The target is PaREP6, a protein from the TACK group of archaea, possibly shown here as a single domain.

Target sequence: MEKWKKLEEEAREIRRSEADWNFIESQPPKIRAALKFYVETGDLYVASRIADMSIEEFNDLRKRAGIPNVC

Starting binder, a 93-residue minibinder: SKKEIKKRIKYIMVNTLIEIVKIIAKENPSEAEEAENLVNKFIKFLKESDDDDGEDAFFAFVDFLASKYPKYKPKIKPKLKKAKKQIKKIKSQ

Co-folded model of the target and the binder:
């Protein structure tokens, strides 16, 4: 149980540390919120729905934001 | 204060999401479990967020829930409208 929480936290910390925060903060409010949601949760599908994008489009945005696909 | 206003808005958003899960749970425990998992992820995001980005994400997320569970859309949409009205009122004070 403690190991599950540690792994989840480590993945989140990697996303936080690798993310291009200048790019994220420069985005329009809805897009910025979706990227921050992905950083915190690793949930690509829900983040894409918040951004009103396809999963494919959001995945490209994630890459532009420097956020690794670590869940 | 700005901090107090943000806290009140966050409270409204969290309560609205809980009410939506309860709407689904009255009829379908399996769908309610799924919705609760999605809502818990979003609430965690709101707790980590310290700015206005959470509000825009909340509106989009509730619209997403309504689309994902179209059977419950007639009951979800009024909850969103109520939340929007409450948030607007707080900001105007």
């Amino acid at each position: 149980m403690e190991k599950w929480k540690k792994l989840e936290e480590e993945a989140r910390e990697i996303r936080r540390s690798e993310a291009d925060w200048n790019f994220i903060e420069s985005q329009p409010p809805k897009i910025r919120a979706a990227l921050k949601f992905y950083v915190e949760t690793g949930d690509l599908y829900v983040a894409s729905r918040i951004a009103d994008m396809s999963i494919e489009e959001f995945n490209d945005l994630r890459k532009r934001a420097g956020i690794p696909n670590v869940c | 204060s700005k901090k107090e206003i943000k806290k009140r808005i966050k409270y409204i958003m969290v309560n609205t999401l809980i009410e939506i899960v309860k709407i689904i749970a009255k009829e379908n425990p399996s769908e309610a479990e799924e919705a609760e998992n999605l809502v818990n992820k979003f609430i965690k995001f709101l707790k980590e967020s310290d700015d206005d980005d959470g509000e825009d994400a909340f509106f989009a997320f509730v619209d997403f829930l309504a689309s994902k569970y179209p059977k419950y859309k007639p009951k979800i949409k009024p909850k969103l409208k109520k939340a929007k009205k409450q948030i607007k009122k707080i900001k105007s004070q």

Structures and binding effects alike are computed, not measured: each verdict reflects how a structure prediction model judged the interface.

Trial 1 combines F45L, E48I and F61W. In the starting design, which is the first working design, F45 on the binder's helix 2 lies against the target's K36, F37 and E40. E48, near the end of the same helix, forms a salt bridge with the target's R16 while sitting close to the like-charged E40. F61, on helix 3, rests on the target's V46. The triple variant is expected to be a weaker binder, and the working design stays as it was. The model cannot place the variant with confidence, so its new contacts are unknown. Isoleucine's lack of charge opposite R16 may contribute, but the edits are not separated.

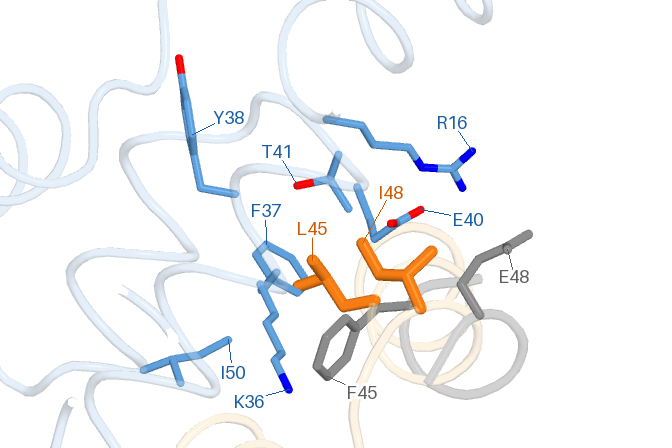
F45L and E48I laid onto the earlier design's pose, with the old side chains gray, the new ones orange and target residues including R16, K36, F37 and E40 blue. The close-ups each come from a single predicted structure, whose polar contacts are dashed; a bond that most other predictions lack is treated as absent in the text.

Trial 2 tests F42L, F45H and F61S together. F42, on helix 2, packs against the target's F37 and I50; F45 and F61 have the contacts already described. Computed binding goes down, and none of the edits is kept. Again the binder has no trustworthy placement. All three replacements are smaller than phenylalanine, and two are polar, so a poorer fit to greasy residues such as F37 and V46 is a plausible cause.

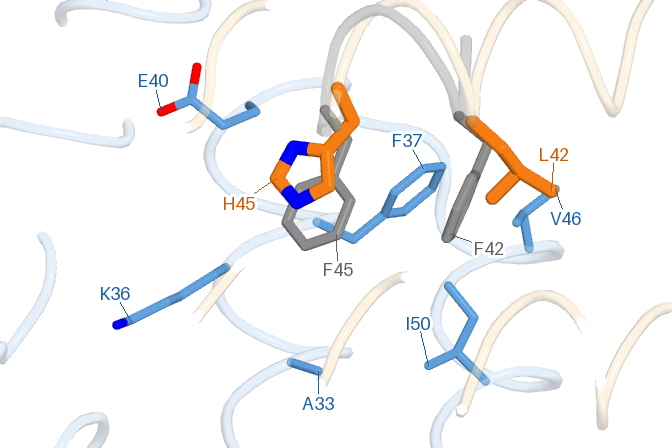
F42L and F45H beside the target's K36, F37, E40, V46 and I50.

Trial 3 makes one edit, E48Q, at the helix 2 residue that pairs with R16 and also touches E40. The edit is predicted to be harmful, and E48 stays in the working design. Glutamine is close to glutamate in size but has no charge, so a lost attraction to R16 may play a part. The variant's position is too uncertain to check this.

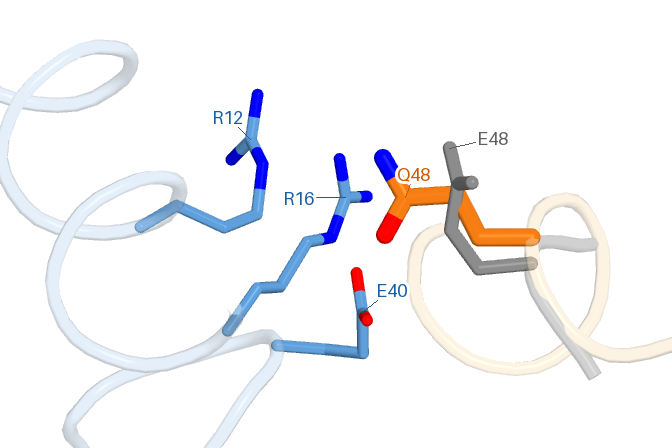
E48Q beside the target's R12, R16 and E40.

Trial 4 is F42E alone, at the helix 2 position that meets F37 and I50 of the target. The model calls it unfavorable, and F42 remains. No reliable contacts can be read for the glutamate, but a charged side chain is likely a poor match for two hydrophobic neighbors.

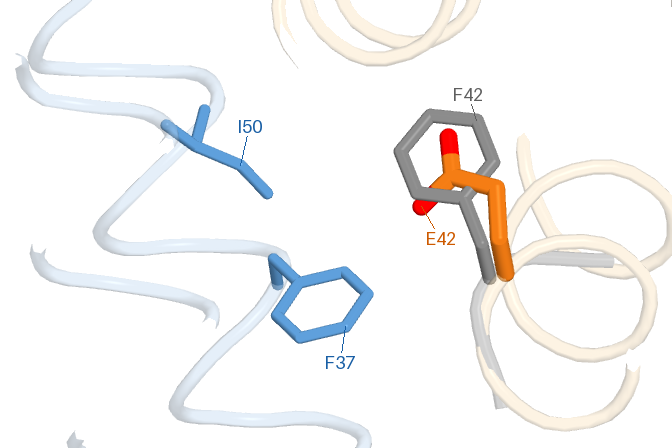
F42E beside the target's F37 and I50.

Trial 5 brings together K41R, E48Y and F64Y. K41, at the start of this stretch of helix 2, forms a salt bridge with the target's D43; E48 pairs with R16; F64, on helix 3, packs on the target's Y45 and R49. The combination is predicted to be damaging, so all three original residues stay. The new arrangement is not confidently resolved. K41R keeps the positive charge and F64Y keeps the ring, whereas E48Y gives up the negative charge near R16; that loss is a possible factor, not an isolated one.

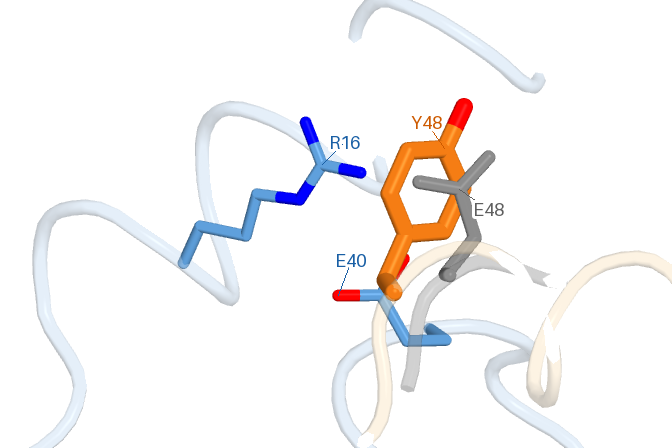
E48Y beside the target's R16 and E40.

Trial 6 is K41H alone, replacing the lysine that pairs with D43. This edit is expected to make a weaker binder, and the lysine stays. Histidine is mostly uncharged at neutral pH, so it probably offers D43 a weaker partner, though the predicted structure is too unsure to show what it touches.

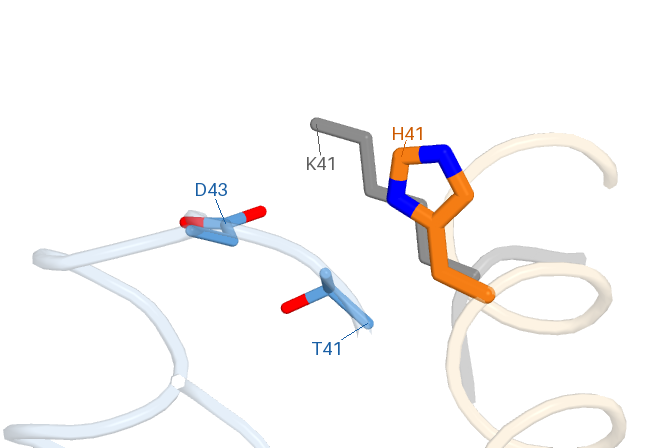
K41H beside the target's T41 and D43.

Trial 7 joins K41A, K44R and F61I. K41 pairs with D43, F61 covers V46, and K44, one helical turn along from K41, forms a salt bridge with the target's E8 while lying near the positively charged R12. Computed binding falls, and the working design is unchanged. With no dependable placement, blame cannot be divided; alanine's loss of the charge facing D43 is one candidate.

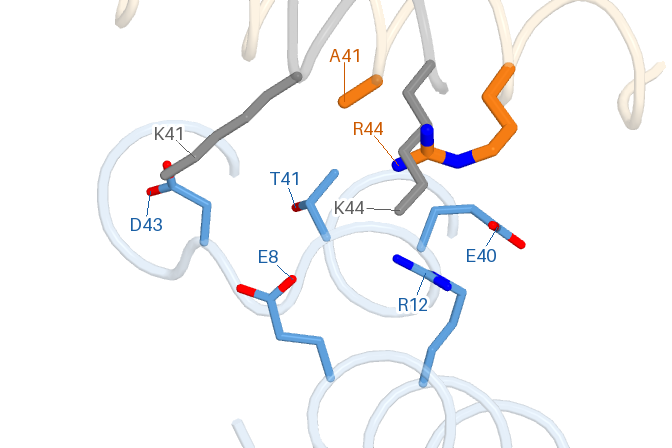
K41A and K44R beside the target's E8, R12, E40, T41 and D43.

Trial 8 is F45Q alone, at the helix 2 residue that lies over K36, F37 and E40. The prediction is unfavorable, and F45 stays. Glutamine is polar and has no ring, so it likely covers F37 less well. Its actual contacts cannot be read with confidence.

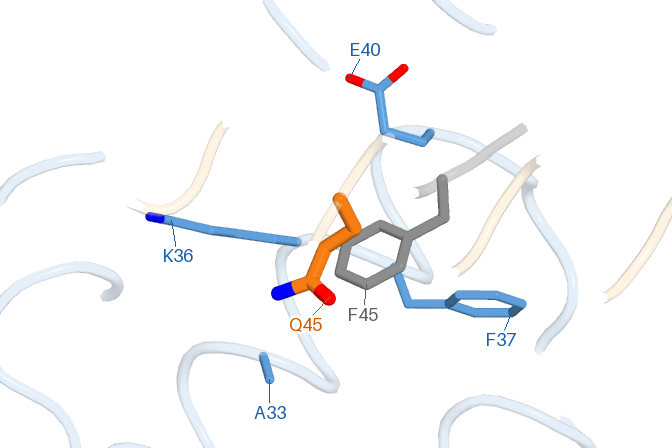
F45Q beside the target's A33, K36, F37 and E40.

Trial 9 combines K41F, A57G and F61Y. K41 bonds to D43 and F61 meets V46, while A57, on helix 3, makes only slight contact with the target's A33 and I50. Together the edits are predicted to be harmful, and none is adopted. The model settles on no clear arrangement. Phenylalanine cannot replace lysine's charge opposite D43, which may matter here, but the trial does not single it out.

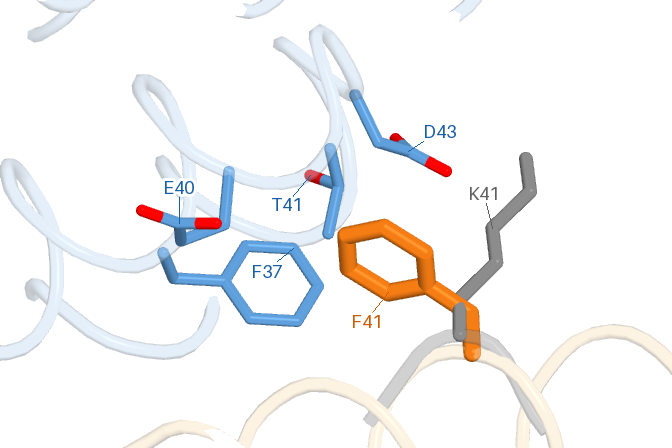
K41F laid onto the earlier design's pose, with the target's F37, E40, T41 and D43.

Trial 10 takes F45L by itself, at the position resting on K36, F37 and E40. The variant is computed to be a weaker binder than the working design, which keeps its phenylalanine. Leucine is still hydrophobic but smaller and without a ring, so the aromatic surface itself may be useful beside F37. The uncertain placement leaves that as an inference.

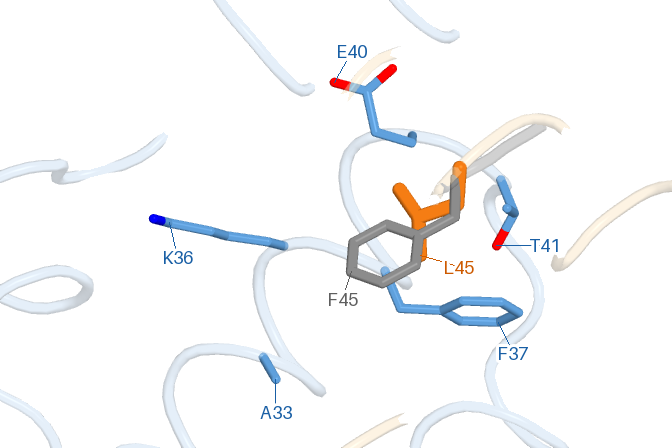
F45L laid onto the earlier design's pose, with the target's A33, K36, F37, E40 and T41.

Trial 11 is D56V alone. D56 sits on helix 3 and only grazes the target's P29 and K30. The edit is predicted to be strongly advantageous, and V56 is carried forward into a new working design. The valine now packs on P29, K30 and A33. An uncharged, hydrophobic side chain probably suits P29 and A33 better than an aspartate does.

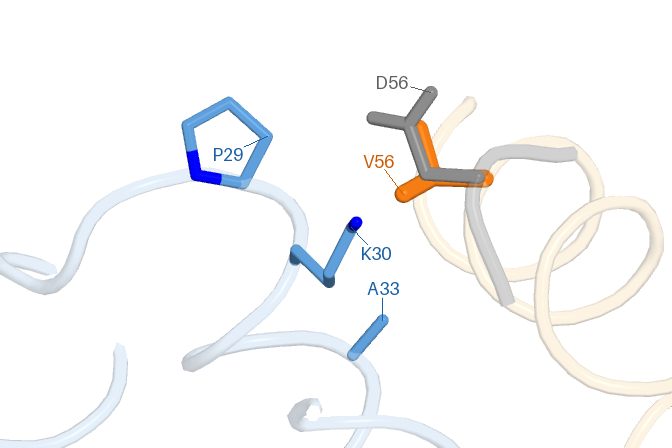
D56V beside the target's P29, K30 and A33.

Trial 12 makes three edits: Y11K on helix 1, S49T in the loop after helix 2, and F59E on helix 3. None of the original residues has a steady contact with the target. The set is predicted to be helpful, by a clear but smaller margin than a large gain, and all three edits join the working design. The new residues have no steady target contact either, so the contacts do not explain the improvement, and no single edit can claim it.

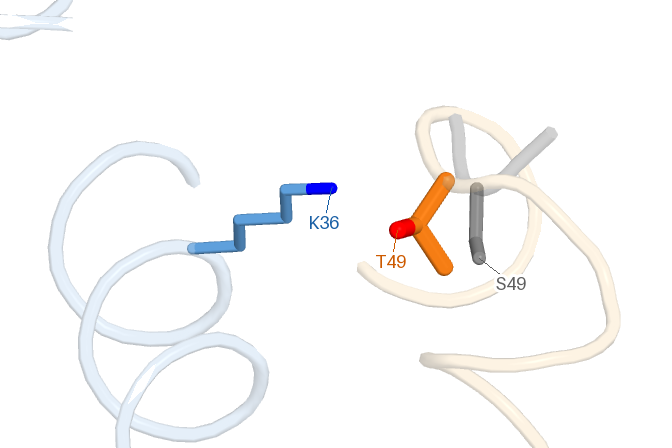
S49T beside the target's K36.

Trial 13 groups K44L, A60Y and F61G. In the current working design K44 lightly touches E8, A60 on helix 3 packs on I50, and F61 still covers V46. The group is computed to be highly unfavorable, and all three edits are dropped. L44 makes only light contact with R12, E40 and T41; Y60 reaches K30 and I50; G61 touches nothing on the target. F42 picks up V46, but V56 loses K30. Glycine's missing side chain leaves a gap at 61 that may be part of the cost.

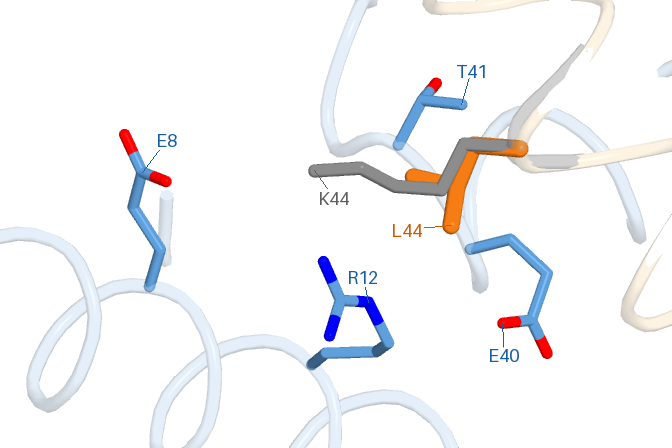
K44L beside the target's E8, R12, E40 and T41.

Trial 14 pairs K41Y and V56Y with D50K. K41 forms its salt bridge with D43 and also packs on F37 and T41; V56 rests on P29 and K30; D50, in the loop, has no steady target contact. The combination is expected to be a much weaker binder, so the working design is retained. No confident arrangement emerges. Losing the positive charge near D43 and adding bulk at 56 are both possible causes, unresolved here.

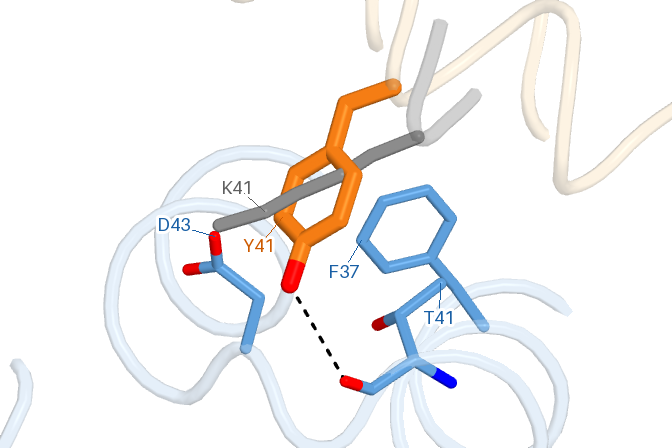
K41Y beside the target's F37, T41 and D43.

Trial 15 is E48N alone. E48 pairs with R16 and packs on E40 despite their matching charges. This edit is predicted to be tolerated, with binding about level; bringing no gain, it is not carried forward. N48 gives up the salt bridge but forms a hydrogen bond with E40 and still packs on it, while the binder's D51 comes near the target's like-charged E25. Relief from the repulsion at E40 may offset the lost pairing with R16.

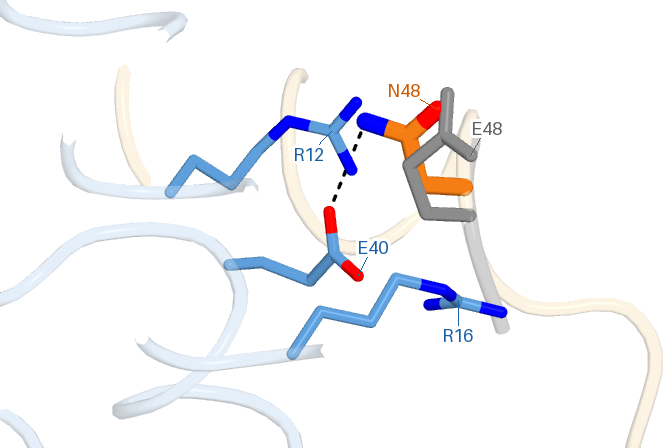
E48N beside the target's R12, R16 and E40.

Trial 16 combines V39A, F45Y and A60G. V39, on helix 2, has no steady target contact; F45 covers K36, F37 and E40; A60 packs on I50. Together they are predicted to be beneficial, a plain gain, and all three enter the working design. Y45 keeps F37 and E40, loses K36 and gains T41, while G60 only lightly touches R49 and I50. Elsewhere T49 now packs on E40 and D51 on K36, but E48 loses its salt bridge with R16 and K41 its packing on D43. Tyrosine keeps the ring and adds a polar group, which may suit E40 and T41, though its share of the gain is unknown.

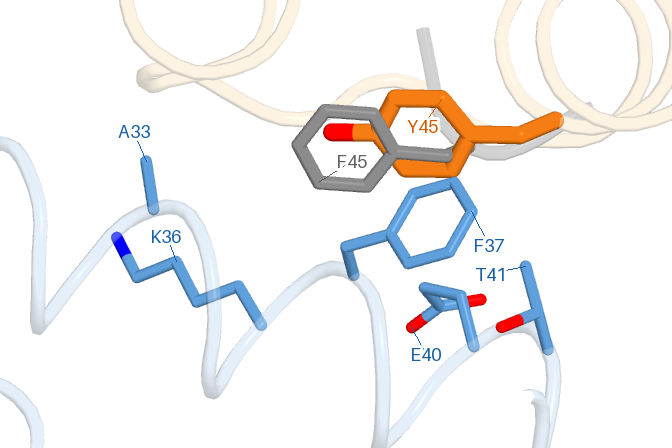
F45Y beside the target's A33, K36, F37, E40 and T41.

Trial 17 is E48P alone. In the present working design E48 forms a salt bridge with the target's R12. The edit is predicted to be severely damaging, and E48 stays. P48 has no steady target contact. K41 regains packing on D43 and D51 forms a salt bridge with K36, but Y45 loses T41 and T49 loses E40. Proline brings no charge for R12 and fits poorly within a helix, a likely double handicap.

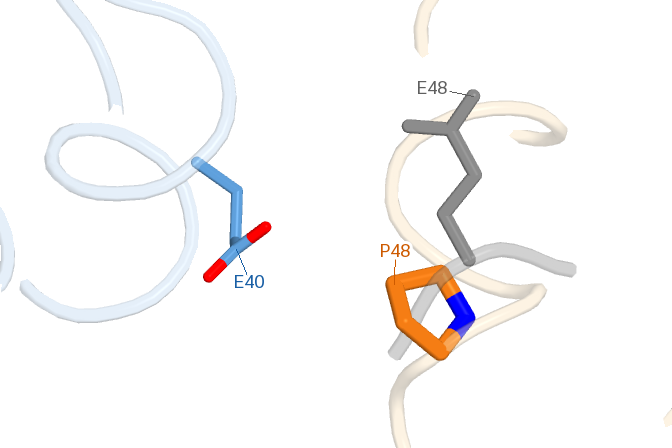
E48P, with the old binder laid onto the new pose, beside the target's E40.

Trial 18 tests K44R, D53N and F64P. K44 pairs with E8. D53, in the loop, forms salt bridges with R32 and K36 and packs on them and A33, though E25 lies close with the same charge. F64 packs on Y45 and R49. Computed binding drops sharply, and the edits are rejected. The whole binder shifts: R44 faces R12 and R16 instead of pairing with E8, N53 touches only P29, and P64 keeps R49 but not Y45. F42 also loses I50. Asparagine's lack of charge opposite R32 and K36 is a reasonable partial explanation.

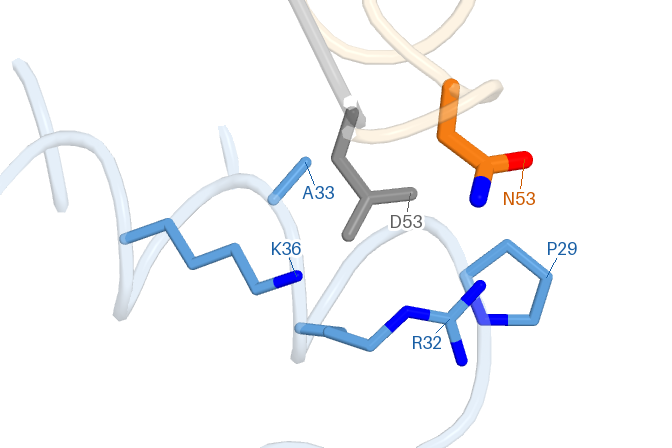
D53N beside the target's P29, R32, A33 and K36.

The best design overall is therefore the one standing after trial 16, with Y11K, V39A, F45Y, S49T, D56V, F59E and A60G. It is predicted to bind far better than the starting design.

Final design: SKKEIKKRIKKIMVNTLIEIVKIIAKENPSEAEEAENLANKFIKYLKETDDDDGEVAFEGFVDFLASKYPKYKPKIKPKLKKAKKQIKKIKSQ

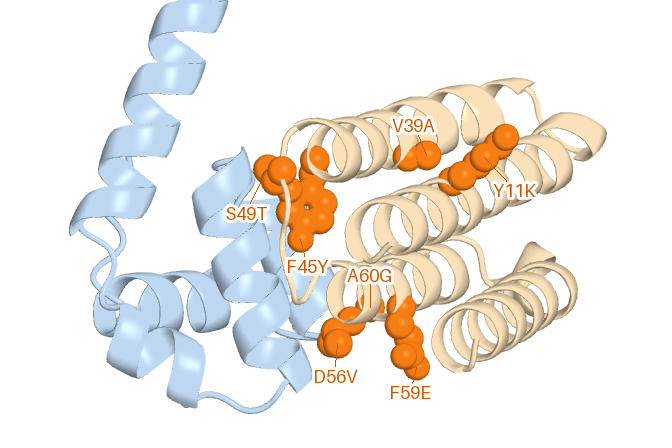
The whole final complex, target pale blue and binder pale orange, with the side chains that differ from the start as orange spheres.

What this target wants, as the predictions favor it, is a hydrophobic core ringed by matched charges. At binder position 42, phenylalanine suits F37 and I50, and glutamate alone is unfavorable. Position 45 favors a large aromatic: leucine and glutamine each weaken predicted binding alone, while tyrosine appears in a successful combination. Position 56 gives the clearest lesson, since valine in place of aspartate brings a large predicted gain beside P29 and A33; tyrosine there was tried only within a failing group.

Among the charges, lysine at 41 answers D43, and histidine alone is worse. Lysine at 44 answers E8, but R12 and R16 are close by; arginine and leucine there fared poorly only in company. Aspartates at 51 and 53 face K36, with 53 also meeting R32, so keeping them negative is sensible, though the one test at 53 was not isolated. Position 48 is subtler: glutamate can pair with R12 or R16, glutamine is worse, yet asparagine is about even, so charge is not the whole story. Proline there is the thing to avoid.

On helix 3, phenylalanines at 61 and 64 cover V46, I50, Y45 and R49. Every replacement tried at either position came in a weaker combination, which supports keeping them without proving that each is essential. Position 60 seems to accept glycine, while tyrosine there appeared only in a much weaker group. The gain from the edits at 11, 49 and 59 remains unexplained by contacts, so it is best treated as a result of the set, not as a rule for any one position.